# Minibinder replacements against a 2'-5' RNA ligase

The target was the 2'-5' RNA ligase from Methylovirgula sp. 4M-Z18.

Target sequence: MFSICSILQVLGNRTMQVAAQQSFDFGETFSERPKNAERLFFAILLDAVTAHQVNRAGHRFVTAKGLAGRLHEPERLHISLHHVADLPRLRSKPIYAAGLAAAAVSQRPFEVTLNVIKSFGGIPRRGLRRLQYPLILPAESASLASFQARLGTAMVGTGLRASGHVVPHITLLYGDAPVAAEAIEPISFTVRDFVLVHSLRGLSRYELIGRWPLRA

Starting binder: DDELYVNFAGEIHVFELYPDDEIYKEENYLVLVSGDDEYIFDISEGESFFVYDSEDDEYVEIER

Here is the predicted structure of the unmutated complex.
């Protein structure tokens, strides 16, 4: 087994590629993804107005604190609900089961309020790698927790496994230091639908598989 | 590859871990950071968590 990891080792050949938006994606060495790199998960996407409000609040906080890291573009902001599967390639059976679970959930639209910003500190399990500190807006609410639990139950009913008590939040960036929790000016929005996302892990790419409206 | 197992309500859910993935704990939270994605678990909710270490072929429970 060998590793090719330097752009400077191979210039102008089949492996040389400089991509400003994917600084670690240098051709075939890091194109070899882990065994089960096709991820499916349920999420709530932000509408454009809310996404820009969140992005502006993130910029203000980063500037005020002098934080390192690159803020996610508004279009990438989301709240993860459930991990569904990691697969070696997409397969119709888990996607179909997820679609049946999503269709079975009855939930009217509900409000979410974002009023805290924080990251996590801690010691990595192995202690061998540079720790990334997700800067987040917690999104917990009674309605969201109830919806999340019902979706998890529906997933089990179709043969999927529920992913546990995942804490709903919006990630703004991955920083290099922990940030203590602070209040922010509240941002409120209505959740009106949710999606099944295909994450192409290692390629920094999301694709939407399906979308389900919340119905009153 | 290494894996994170989440034992919840008598069922086991599996996350495939990248070599560069990070798992760490702070207070009542377990954080999995996986490139462009992360999951935060509230471990006070009764789940148990295991990491499969593929190099040692061992399952290691994450203590609360």

All structures and binding changes described here were computed from predicted interfaces, and none was measured.

Trial 1. H13M+F15L+Y18N changed the binder's His13, which hydrogen-bonded to target His83 and Arg161, Phe15, which lay against His83, and Tyr18, which touched target Pro34 and Arg201. The set was expected to hurt badly, and the variant could not be placed reliably. Losing the imidazole's hydrogen bonds was one plausible cause.

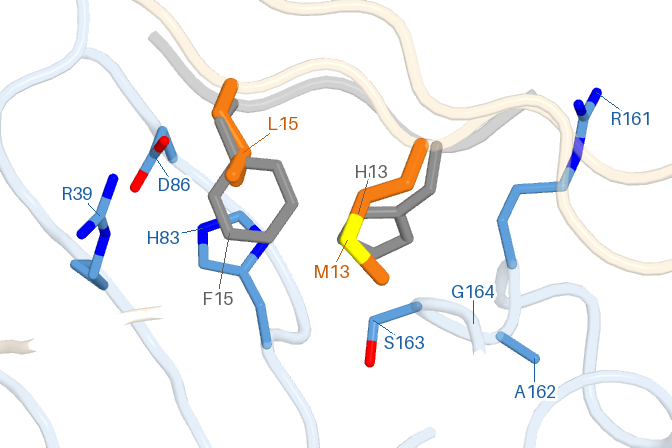
H13M and F15L near target His83 and Arg161, with old side chains gray, new ones orange and target residues blue. Dashes in these pictures mark polar contacts in a single prediction; the text goes by what most predictions agree on, which may be fewer bonds.

Trial 2. In K25H+E45P, the original lysine grazed target Gly121 to Ile123 and the glutamate rested on His165. These replacements were expected to hurt severely. No dependable pose emerged, and such modest contacts did not explain why, although proline may have strained the binder's loop.

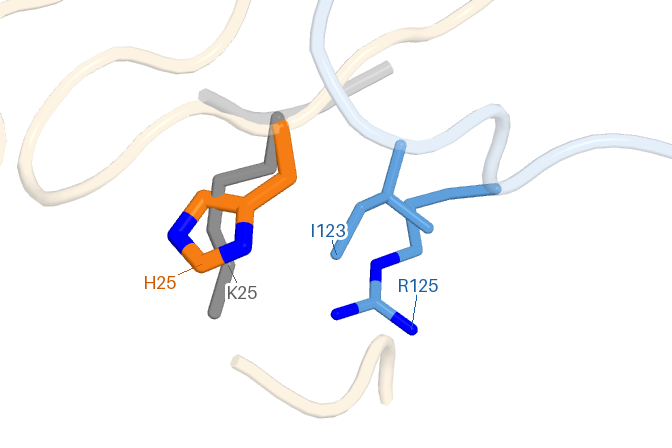
K25H beside target Ile123 and Arg125.

Trial 3. F8H+I40E+V51D replaced a phenylalanine against target Ala162, Gly164 and His165, an isoleucine against Phe120, Val167 and His169, and a valine against Arg125. Together they were expected to hurt greatly. The binding mode became uncertain, perhaps because burying a carboxylate beside the target's Phe120 and Val167 was costly.

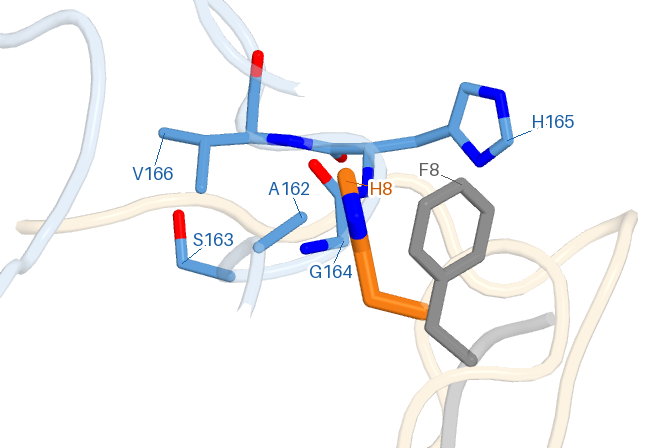
F8H beside target Ala162, Gly164 and His165.

Trial 4. D1E+E22M+I23W altered Asp1, hydrogen-bonded to the backbone of target Lys35, Glu22, which touched Leu131 and Gln132, and Ile23, whose backbone paired with Arg125. The combination was expected to hurt. Glu1 found no lasting partner, Met22 met target Pro124 and Gln132, and Trp23 leaned on Arg125. The binder's Glu16 lost its backbone bonds to target Asp86 and Arg201, which may have outweighed the new packing.

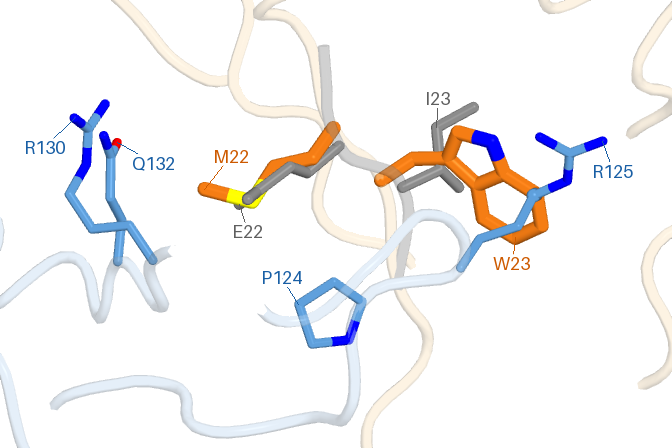
E22M and I23W among target Pro124, Arg125 and Gln132.

Trial 5. V31Y+E47Q replaced a valine against target Phe120 and a glutamate hydrogen-bonded to His165. The pair was expected to hurt heavily and gave no trustworthy pose. Tyrosine may have been too large for the space beside Phe120.

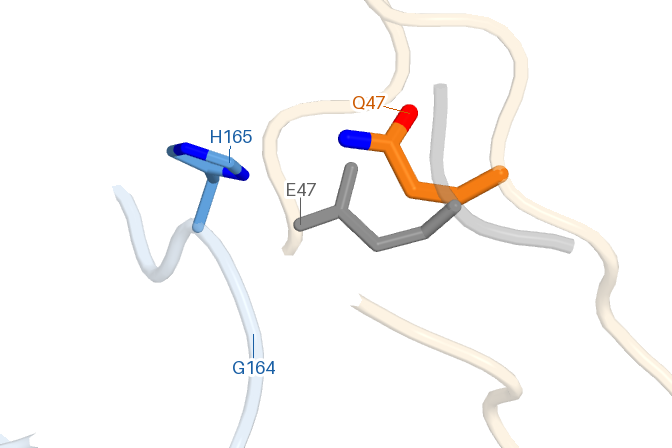
E47Q near target Gly164 and His165.

Trial 6. E16T+Y24L changed Glu16, which touched target Asn36 and Asp86, and Tyr24, which lay on Phe120, Gly121 and Leu131. This was expected to help, and the variant became the reference. Thr16 hydrogen-bonded to target Asp86, while Leu24 settled against Pro124 and Tyr133. A hydroxyl probably suited Asp86 better than a like charge did, though neither replacement was tried alone.

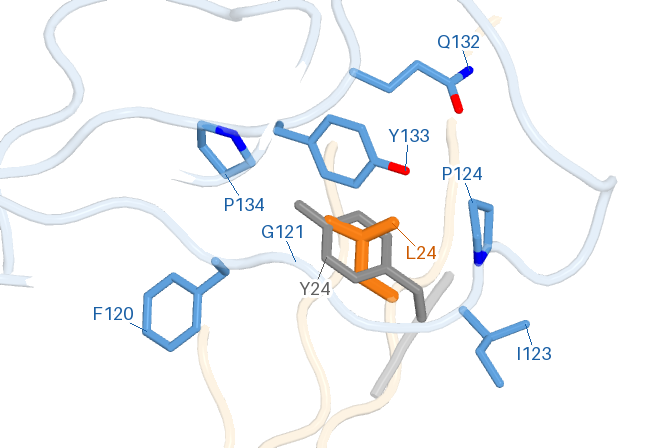
Y24L among target Phe120, Pro124 and Tyr133.

Trial 7. T16R+I23E+S34W replaced the threonine bonded to target Asp86, the isoleucine on Arg125, and a serine hydrogen-bonded to Arg39 and Arg201. They were expected to hurt badly. With no credible pose, the cause remained open, but arginine and tryptophan may have crowded sites that had held small side chains.

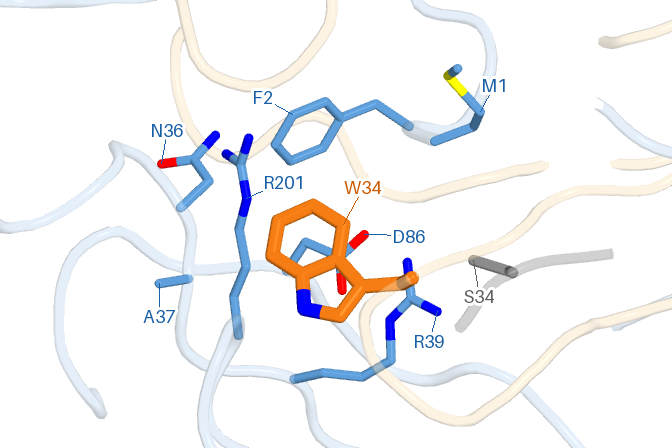
S34W near target Arg39, Asp86 and Arg201.

Trial 8. D1V+V14Y+T16L altered Asp1, against target Pro34 and Lys35, Val14, which brushed His83 and Asp86, and Thr16, bonded to Asp86. The set was expected to hurt greatly. Tyr14 reached target Arg161, but neither Val1 nor Leu16 held a contact. Both had lost polar groups, suggesting that hydrogen bonding mattered along this edge.

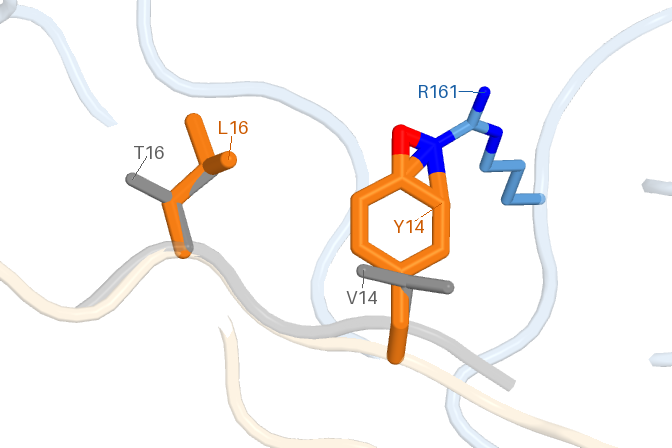
T16L and V14Y, shown with target Arg161.

Trial 9. Y18E+E22V changed a tyrosine touching target Pro34, Asn36, Asp86 and Arg201, and a glutamate lying along Pro124 to Arg126. Little difference in binding was expected, and the reference stayed. Glu18 formed a salt bridge with target Arg201, and Val22 touched Gly127, Arg129 and Gln132. The new contacts apparently balanced those lost.

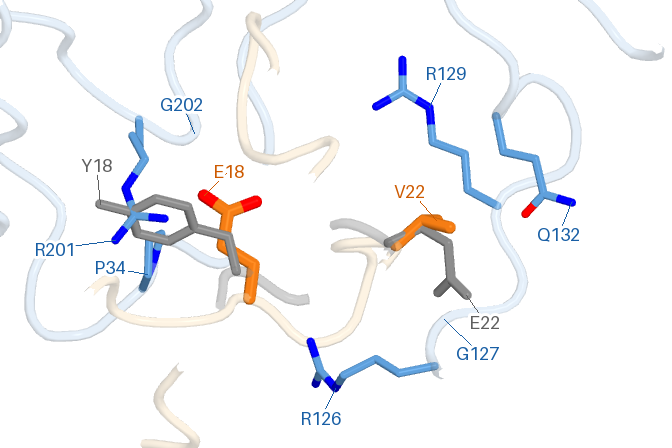
Y18E and E22V near target Pro34, Arg201, Gly127 and Gln132.

Trial 10. H13Y+S34Q+F41N replaced the histidine bonded to target His83, Arg161 and Ala162, the serine between Arg39 and Arg201, and a phenylalanine on Val166. A large penalty was predicted: the set was expected to hurt, and its placement was unreliable. As in trial 1, removing the binder's His13 was suspect, but the accompanying changes prevented a firm assignment.

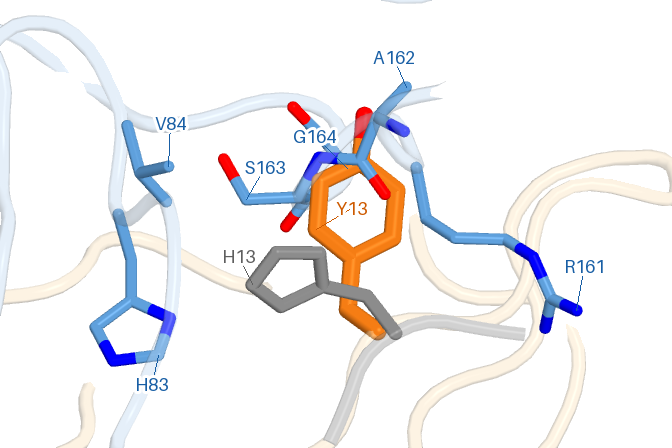
H13Y among target His83, Val84, Arg161 and Ala162.

Trial 11. L32Y+Y39W changed Leu32, which had no regular target partner, and Tyr39, which lay against target Ser80, His83 and Val166. The pair was expected to help and was carried into the new reference. Tyr32 hydrogen-bonded to target Arg39 and Arg201, while Trp39 kept the old contacts and added Phe41 and His82. The indole probably filled its pocket more fully, and the phenol supplied a hydroxyl that leucine lacked. Either could have accounted for the gain.

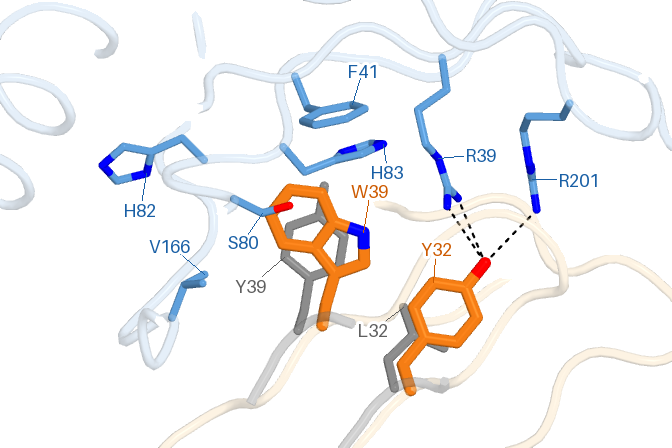
Y39W and L32Y with target Arg39, Phe41, His82, His83 and Arg201.

Trial 12. L17M+V33P replaced a leucine that skimmed target Arg201 and a valine seated on Pro134 and Tyr174. This was expected to hurt. Met17 remained peripheral, and Pro33 only grazed target Gln132 and Pro134, leaving Tyr174. Proline lacks a backbone NH and may have distorted the strand, consistent with neighboring Tyr32 no longer resting on target Arg39.

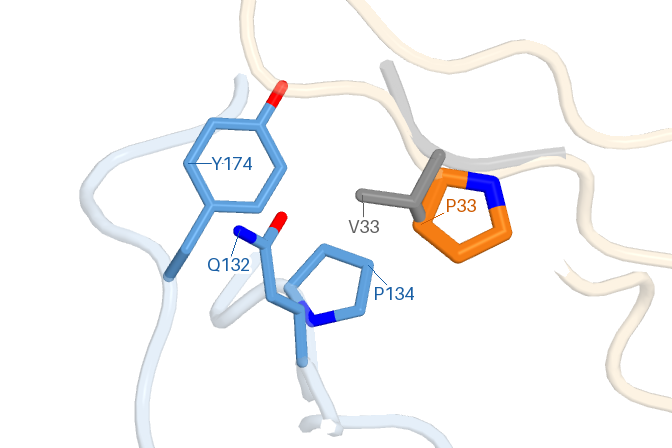
V33P near target Gln132, Pro134 and Tyr174.

Trial 13. E11W+V31A+S34T changed Glu11, marginally touching target Arg161, Val31, against Phe120 and Pro134, and Ser34, now only loosely near Arg39, Tyr174 and Arg201. Predicted binding was essentially unchanged, so the reference stood. Trp11 lay on target Val156 and Arg161, Ala31 retained Phe120, and Thr34 touched Arg201. Positions 31 and 34 seemed to tolerate small substitutes, in contrast to the larger ones tried earlier.

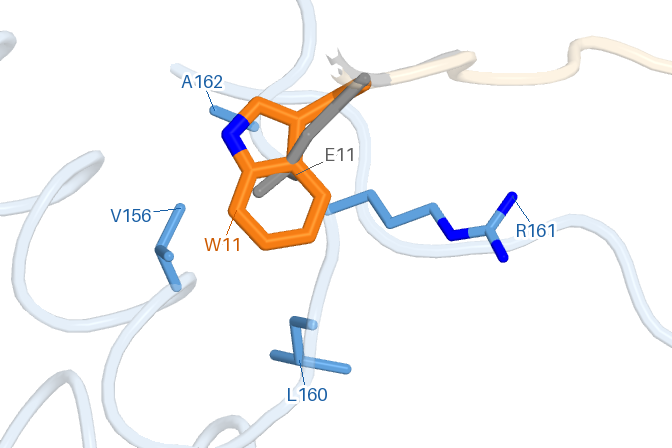
E11W near target Val156 and Arg161.

Trial 14. E11M+I12R replaced the same glutamate and Ile12, whose backbone bonded to target Arg161. The pair was expected neither to help nor to hurt appreciably and was not kept. Met11 touched target Val156 and Arg161, and Arg12 preserved the backbone bond, which does not require a particular side chain. Extra packing at position 11 again seemed to offer little.

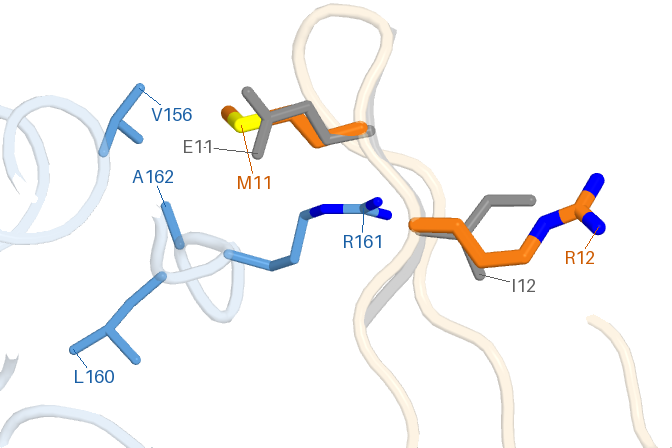
E11M and I12R near target Val156 and Arg161.

Trial 15. F8V+E22M+D42E changed Phe8, against target Ala162, Gly164 and His165, Glu22, against Pro124 and Arg126, and Asp42, backbone-paired with His165. These were expected to help, giving a new reference. Val8 kept only target Ala162, Met22 lay on Gly127, Leu131 and Gln132, and the longer Glu42 added side-chain contact with His165. Methionine plausibly suited the nonpolar Leu131, but E22M had also been in the unfavorable trial 4, so any benefit depended on context.

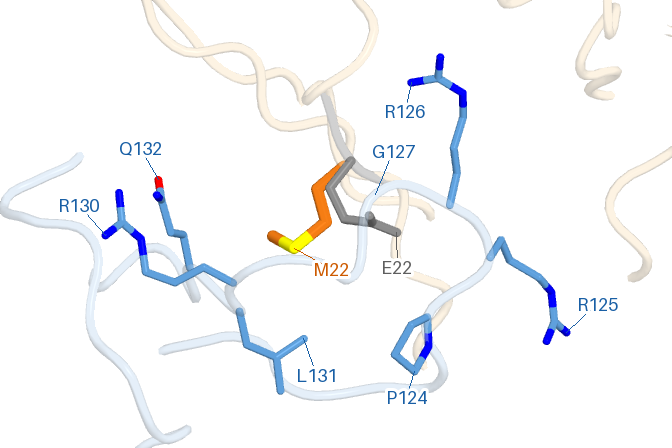
E22M among target Pro124, Gly127, Leu131 and Gln132.

The best design carried F8V+E16T+E22M+Y24L+L32Y+Y39W+E42's parent replacement D42E, and it was predicted to bind far better than the start, with a confidently modelled interface.

Final binder: DDELYVNVAGEIHVFTLYPDDMILKEENYLVYVSGDDEWIFEISEGESFFVYDSEDDEYVEIER

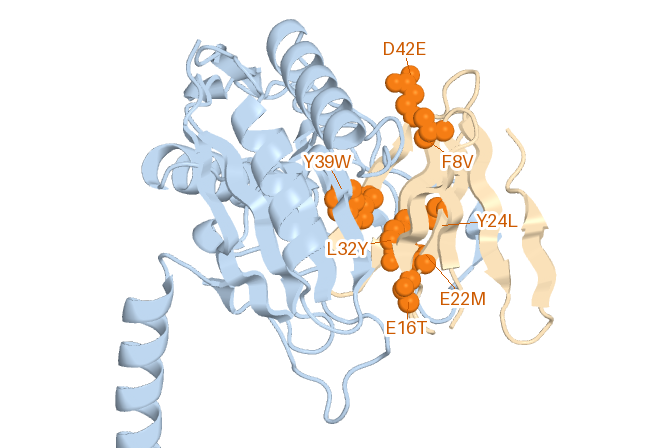
The final complex, with the target pale blue, the binder pale orange and side chains differing from the start as orange spheres.

For this target, the predictions favored a large aromatic at binder position 39, against target Phe41, His82 and His83, and tyrosine at 32, reaching Arg39 and Arg201. They favored a small hydroxyl side chain at 16 beside target Asp86, leucine at 24 against Pro124 and Tyr133, and, in the final setting, valine at 8, methionine at 22 and glutamate at 42.

The modelled interface also rested on the binder's His13 at target His83 and Arg161, on nonpolar Val31, Val33 and Ile40 over target Phe120, Pro134 and Tyr174, and on backbone pairing at binder positions 23, 25, 40 and 42. The binder's Glu38, never varied, hydrogen-bonded to target His169, Thr171 and Tyr174, while acidic loop residues met the target's arginines. Positions 11 and 12 appeared permissive.

The predictions argued against replacing His13, putting bulk at 16, 31 or 34, burying charge at 40, or placing proline at 33 or 45. Because every trial combined replacements, each of these preferences remained an inference.